The binder covered an exposed strand near the start of the target chain, the helix beside it and a neighbouring stretch of strands and loops, a surface with hydrophobic side chains in the middle and arginines around the rim. The target was a CDC48 N-terminal subdomain-containing protein from Thermoprotei. All structures and binding effects here were model predictions, not experimental findings.

Target sequence: MRTYFCIVAGEDSGCPEGAVSISDDLLKRMCLKIGDVIEIKGRHKTLLKIVKHGDSPGIYMNKETMNLLGIQAGTIVSIRKVKIRELKEITIEFDGDENISPLSMQALAYVRSMLTGVPVAIGSVVKLSGDFLLKIISAYPESGVVSSNTIVNLM

Starting binder, an 80-residue miniprotein: MKKIKYFTFENEDVIILIPENYKNKKLAKRMAKLFIKIWKQEEYEDEFYEAQEAYAEYSKSGNYEEAIKKFIKKLEKLLK

Folding the sequences together gives this model.
């Protein structure tokens, strides 16, 4: 049994970016622990690290993460644990509103630096600073953390 | 520390957890039962994810009762 579906309990503005707070009773039922990286899916999917923040039962994340996933309190999400390895290569696609100009080489270096340390998987969405949104089109291996050695391709 | 009990609906691939104190638990339980049937059918996986995406969009208004009802309706169409 690998995929859990659960109702999002709410927003927690104190929950760090890139993180999700899951109460101890749910962690036990889902066979998860603090520090695990999960794939969470609503309208979109992203990778989040499980943290402990507050004592409220349920699943909580900050508003920006909820917006990234296209969800709100009361939305059913899917959750599964993912393996985290160093990514060798990824291909990314900017949101359709972004202009991918002839400065692509500088943009790639900037994106790599912003993504360093961020867990991603095939199909996940990532928000960079400002309003830049990325989708991971391909990844080798399938899920992991971007490093300074990761080859980053634009679609 | 507060603890919540959950209604649990599962098959070999999926577990669905509905809080027992959830305001719309009756509808959520009905939804979970349909969900389990459809998820088991590999041929509907893409249609299921489309329905889940639409449910997330419907729930943005905060009208969870209507969002769950619409999700149930989409799931029922998949079982026809």
């Amino acid at each position: 049994m690998r995929t859990y579906f659960c109702i999002v309990a709410g927003e927690d503005s104190g929950c760090p970016e890139g993180a999700v707070s899951i109460s101890d009773d749910l962690l036990k039922r889902m066979c998860l622990k603090i520090g695990d990286v999960i794939e969470i899916k609503g309208r979109h999917k992203t990778l989040l690290k499980i943290v402990k923040h507050g004592d409220s039962p349920g699943i909580y994340m900050n508003k920006e993460t909820m917006n990234l996933l296209g969800i709100q309190a009361g939305t059913i999400v899917s959750i599964r644990k993912v393996k985290i390895r160093e990514l060798k290569e990824i291909t990314i696609e900017f949101d359709g509103d972004e202009n991918i100009s002839p400065l692509s080489m500088q943009a790639l270096a900037y994106v790599r630096s912003m993504l360093t340390g961020v867990p991603v998987a095939i199909g996940s969405v990532v928000k960079l600073s400002g309003d830049f949104l990325l989708k991971i089109i391909s990844a080798y291996p399938e899920s992991g953390v971007v490093s300074s050695n990761t080859i980053v391709n634009l679609m | 520390m507060k603890k919540i009990k959950y209604f649990t609906f599962e098959n070999e691939d999926v577990i669905i957890l509905i809080p027992e104190n959830y305001k719309n638990k009756k509808l959520a339980k009905r939804m979970a039962k349909l969900f389990i049937k459809i998820w088991k059918q590999e041929e509907y996986e893409d249609e299921f994810y489309e329905a889940q995406e639409a449910y997330a969009e419907y729930s943005k208004s905060g009208n969870y009762e209507e969002a769950i009802k619409k999700f149930i309706k989409k799931l029922e169409k998949l079982l026809k």

The binder's second strand paired with the target backbone at T3 and F5. Its first helix lay over target F5 and I76, and its second ran past target R43 and the loop around Q72. Below, residues belong to the binder unless marked as the target's.

The first mutant carried V14->N, in the pairing strand, and predicted affinity went up. Asparagine rested on target F5 as valine had, but the pose shifted: F35 reached target I76, W39 reached target S78, and D46 replaced E57 in a salt bridge with target R43. The gain may have come from this reseating. The mutant became the current lead.

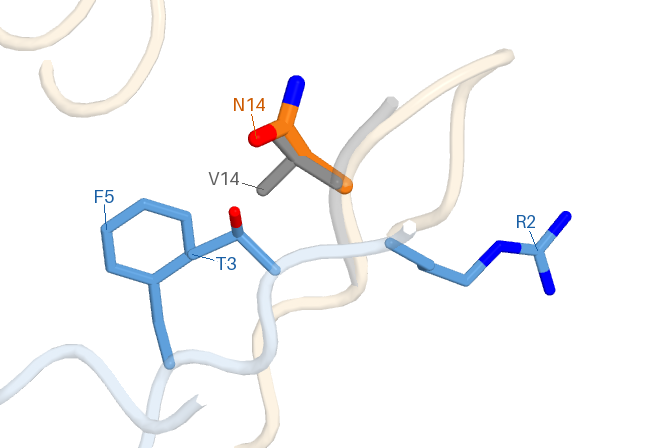
V14->N near target R2, T3 and F5, with the old side chain gray, the new one orange and target residues blue. Throughout, dashed lines are the polar contacts of just the one model drawn; the text goes by what most predictions agree on, which may be fewer bonds.

The predicted effect of E12->L, I15->F and A56->M together was strongly negative. F15 lay against target M30, without isoleucine's backbone bonds to target T3 and F5. M56 reached target I7, while L12 made no lasting contact. The pose moved and D13 and L17 also lost their backbone bonds, so disrupted strand pairing was the likely cost.

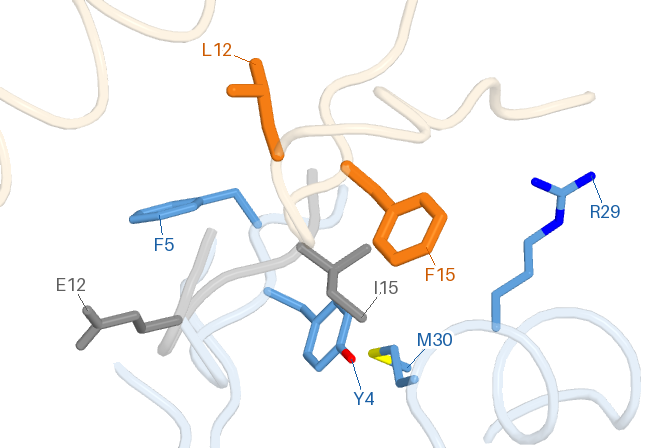
I15->F and E12->L near target Y4, F5, R29 and M30, with the old binder overlaid on the new pose.

K2->E, I4->V and E10->A came out unfavorable for modelled binding. Position 2 still only grazed target P57, and V4 still sat against it. Alanine, however, could not keep the salt bridge from E10 to target R2, a plausible contributor.

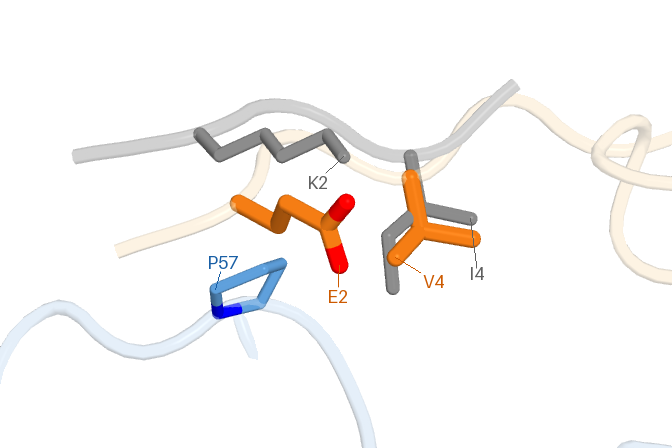
I4->V and K2->E beside target P57.

I15->E was predicted to leave the binder holding the target less tightly. Glutamate preserved the strand pairing and the contact with target Y4, and added salt bridges to target R2 and R29. Giving up isoleucine's nonpolar contact with target R2 may have offset those exposed charge pairs.

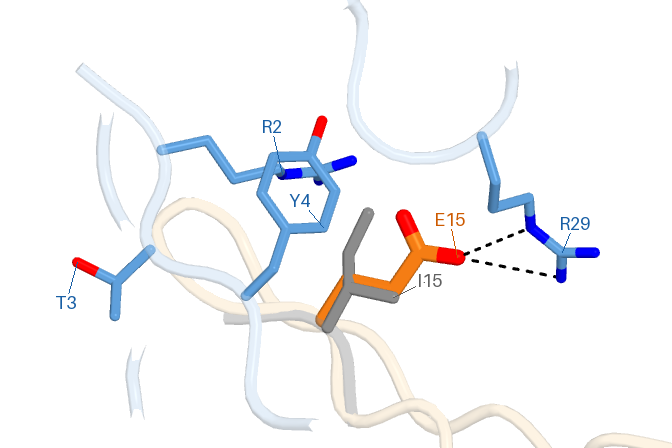
I15->E among target R2, T3, Y4 and R29.

F35->L, in the first helix, hurt computed binding. Phenylalanine had spanned target F5 and I76, whereas leucine reached only I76. New polar contacts, including a salt bridge from E45 to target K41, apparently did not replace the aromatic packing.

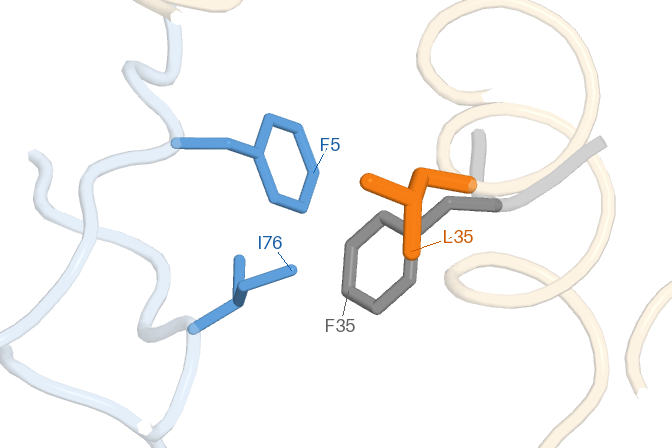
F35->L with target F5 and I76.

With M1->L, predicted affinity went down. The terminal methionine had only brushed target D55, and leucine settled on nothing. T8 lost its hydrogen bond to target R29, but the contacts offered little explanation.

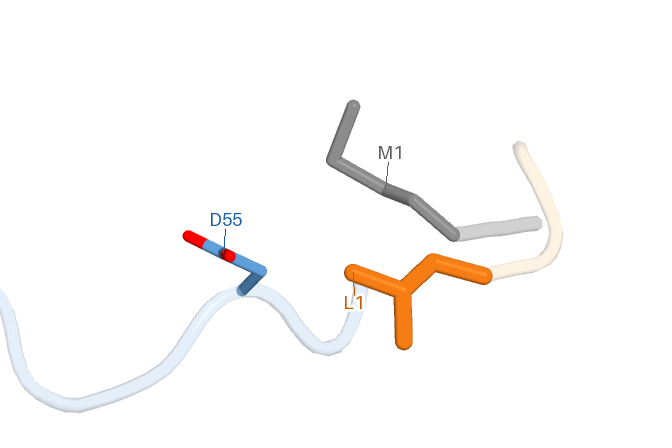
M1->L near target D55.

The combined effect of I15->M, F35->E and F71->M on modelled binding was severely negative, and no reliable pose emerged. I15 had sat in the paired strand, F35 on target F5 and I76, and F71 at the fringe of target I76. A charge on that hydrophobic patch was an obvious suspect, though not tested alone.

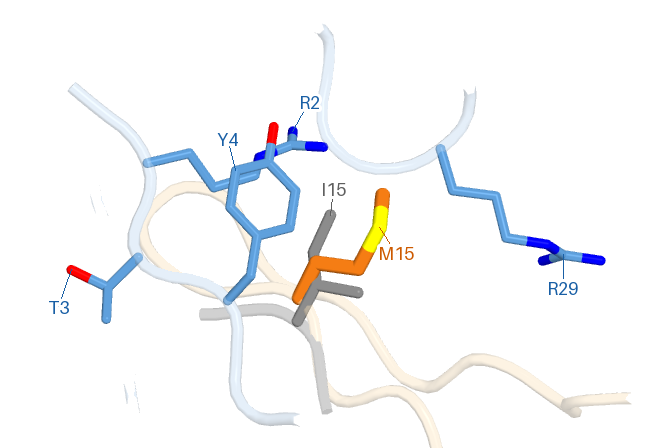
I15->M with target R2, T3, Y4 and R29.

N14->L, E53->Q and E57->Q were also highly unfavorable in the prediction, leaving the binder's placement uncertain. N14 had contacted target F5 and both glutamates had met target Q72. Losing acidic residues near a basic surface might have mattered, but the swaps could not be separated.

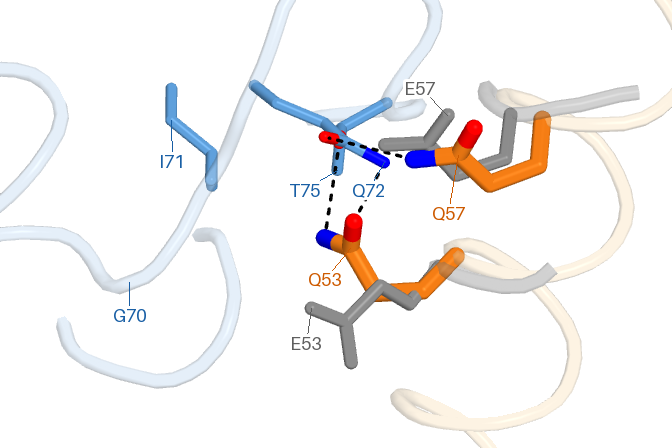
E53->Q and E57->Q near target G70, I71, Q72 and T75.

E12->K, I16->V and E53->L left the binder holding on about as tightly, by prediction. K12 stayed at the margin of target R2, and V16 kept target F5 but no longer reached I76. L53 retained the backbone hydrogen bond to target Q72 and leaned against it, so that bond did not need an acid. The current lead stood.

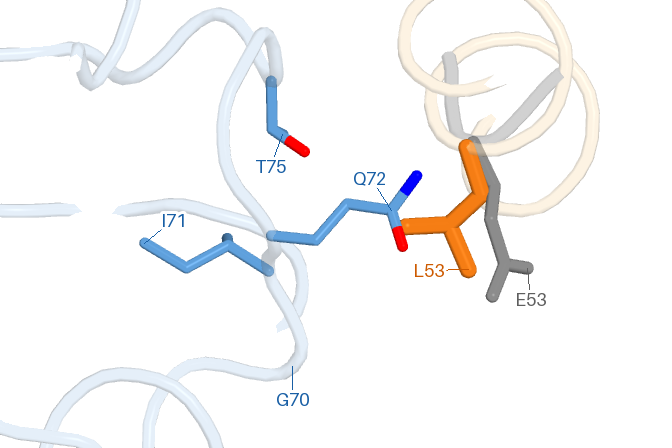
E53->L near target G70, I71, Q72 and T75.

Y49->M, E53->G and F71->L hurt predicted binding. M49 lay across target G42 and R43, where tyrosine had contacted R43. G53 lost the bond to target Q72 and L71 lost a light touch on target I76. Glycine could also have weakened the second helix.

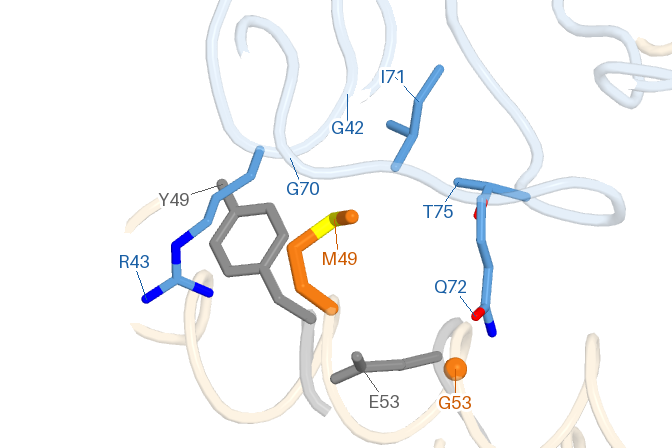
Y49->M and E53->G near target G42, R43 and Q72.

Predicted affinity rose for the mutant with I18->L, E50->D and S59->Y. L18 kept the contact with target I7, and neither acid at position 50 engaged the target steadily. Tyrosine, unlike the small serine, reached target I7 and G74, and Y55 joined it on I7. Fuller cover of that hydrophobic residue was a reasonable explanation, though no swap was isolated. All three passed into the current lead.

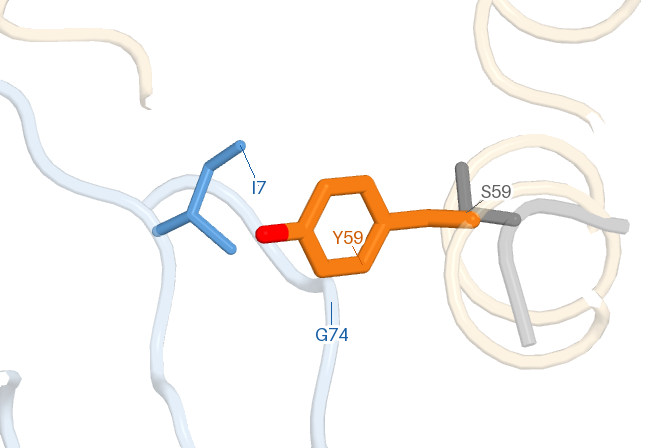
S59->Y with target I7 and G74.

The effect of L17->R on computed binding was negative. The backbone bond to target F5 survived, but leucine's contact with target C6 went, and the new positive charge sat close to target R29. Repulsion probably contributed, along with Y6 slipping off that arginine.

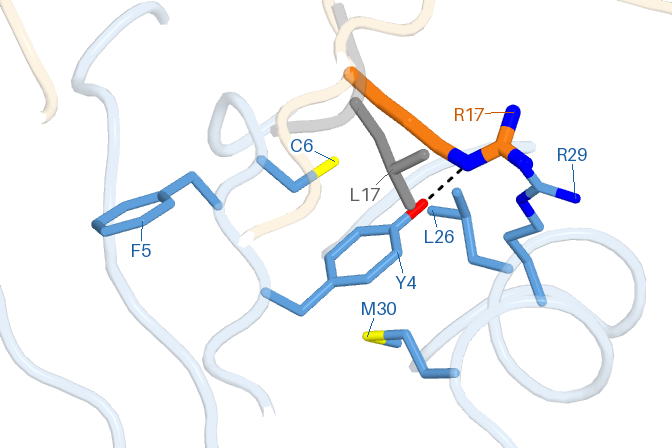
L17->R near target F5, C6, L26 and R29.

E10->D, in the first strand, was unfavorable for predicted binding. The charge was unchanged, yet the salt bridge to target R2 disappeared, presumably because aspartate was a methylene too short. Y55 also left target I7, and M31 left target I76.

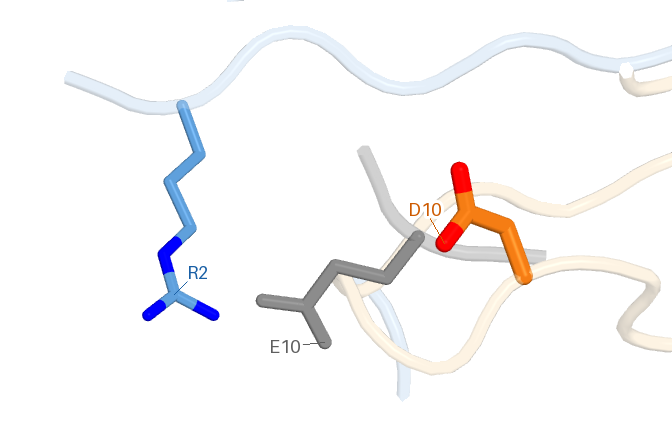
E10->D near target R2.

I16->V, Q52->N and Y55->F were expected to leave the binder gripping more tightly. Glutamine had hardly met the target, but N52 settled against target I76 and hydrogen-bonded to its backbone. V16 stayed on target F5, and F55 held target I7 and I76 without needing the hydroxyl. Y49 and E53 gained hydrogen bonds to target K41 and Q72, respectively. This mutant became the current lead.

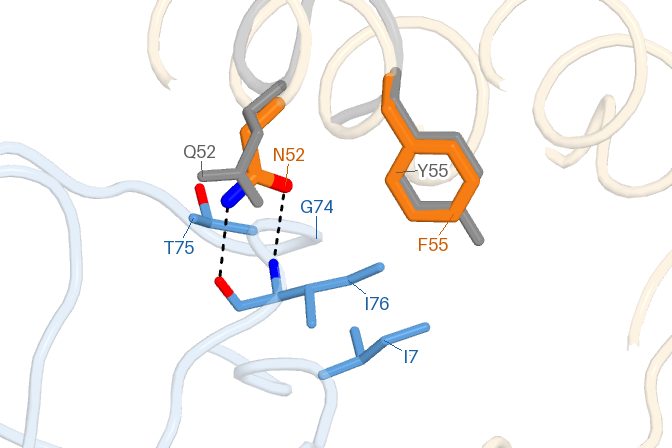
Y55->F and Q52->N with target I7, G74, T75 and I76.

Y6->D, I15->S and W39->Q badly hurt modelled binding. D6 abandoned target L26 and R29. S15 lost the packing on target R2 and Y4 and the backbone bond to T3, while Q39 merely skimmed target F5, K41 and S78, which tryptophan had covered. Each swap traded a large nonpolar surface for a smaller polar one, and the losses likely added up.

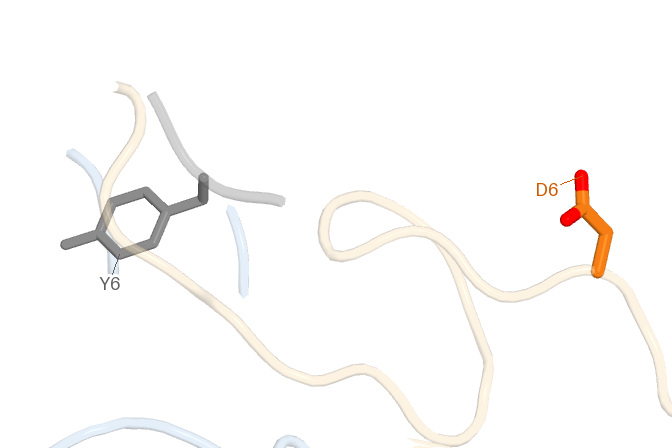
Y6->D, with the old binder overlaid on the new pose and no target residue close enough to draw.

When I15->E was made again on the current lead, predicted affinity stayed about the same. Glutamate kept the strand pairing and target Y4, and formed a salt bridge with target R29. L17 gained contacts with target R29 and M30, which perhaps compensated for the packing lost on target R2. The swap was not kept.

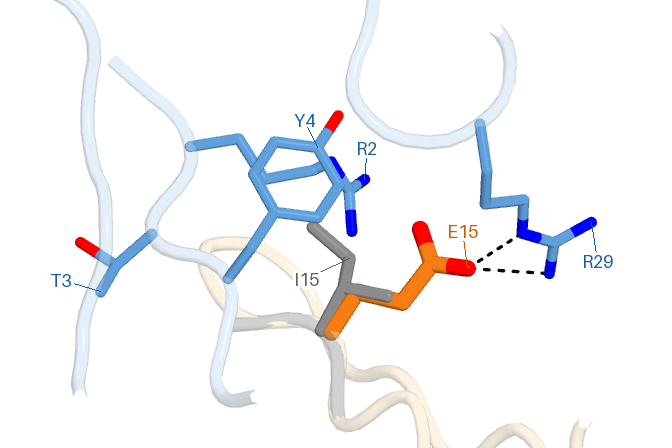
I15->E beside target R2, T3, Y4 and R29.

The computed effect of L18->V, W39->Y and N52->S was sharply negative. V18 fell short of target I7. Y39 kept target F5 and hydrogen-bonded to target S78 but lost K41, and S52 kept the bond to the backbone of target I76 without packing against it. All three side chains had shrunk, suggesting that hydrogen bonds could not stand in for close fit.

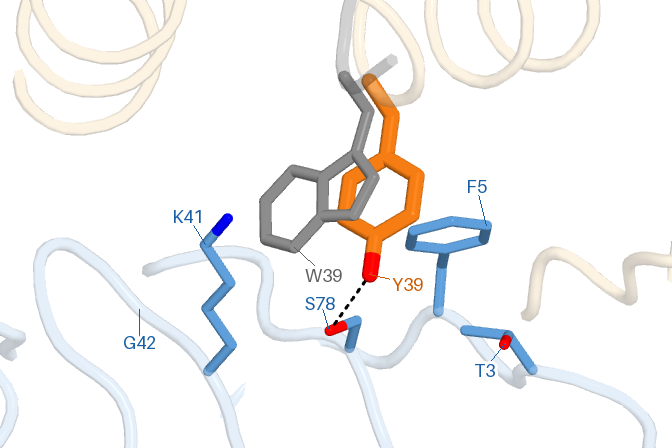
W39->Y near target F5, K41 and S78.

V16->I, a reversion, left predicted binding essentially unchanged. Either side chain rested on target F5, although L17 lost target L26 and F71 lost target I76. This suggested that the earlier gain owed more to Q52->N, Y55->F or both. Valine was retained.

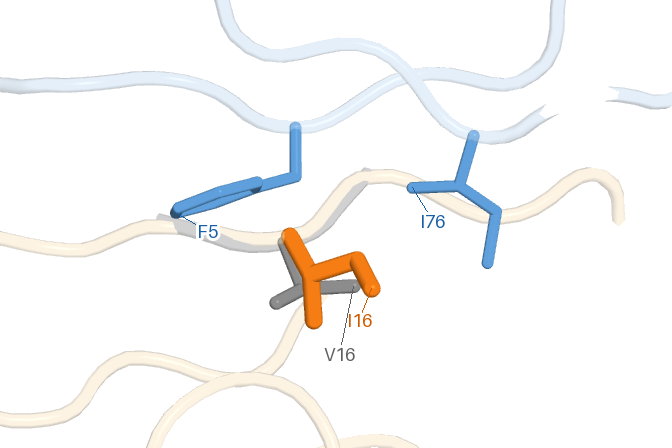
V16->I with target F5 and I76.

The best design overall therefore carried V14->N, I16->V, I18->L, E50->D, Q52->N, Y55->F and S59->Y. It was predicted to bind far better than the starting design, with a confidently modelled interface.

Final binder: MKKIKYFTFENEDNIVLLPENYKNKKLAKRMAKLFIKIWKQEEYEDEFYDANEAFAEYYKSGNYEEAIKKFIKKLEKLLK

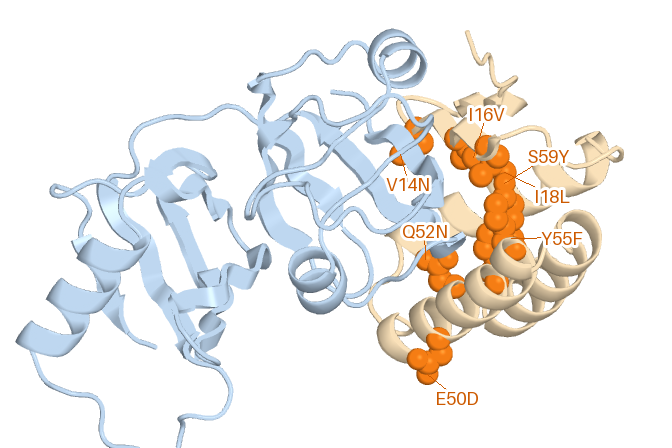
The final complex, with the target pale blue, the binder pale orange and side chains changed from the start as orange spheres.

The predictions favored a binder that paired with the target backbone at T3 and F5, through positions 13, 15 and 17, and covered the adjacent hydrophobic residues. Target F5 and I76 suited large aromatics, F35 on both and W39 on F5, with valine or isoleucine at 16 and asparagine preferred to valine at 14. Target I7 was best covered by L18, F55 and Y59, and N52 both packed on target I76 and bonded to its backbone. Isoleucine at 15 was never bettered, even by a glutamate that made salt bridges.

At the rim, the models favored glutamate at 10, long enough to reach target R2, and nonpolar bulk at 6 and 17 against target L26. The best design also set D46 and D50 against target R43 and offered hydrogen bonds to target K41 and Q72, though these were not tested singly. The predictions argued against a positive charge beside target R29, smaller or charged side chains in place of the central aromatics, and any change that pulled the paired strands apart.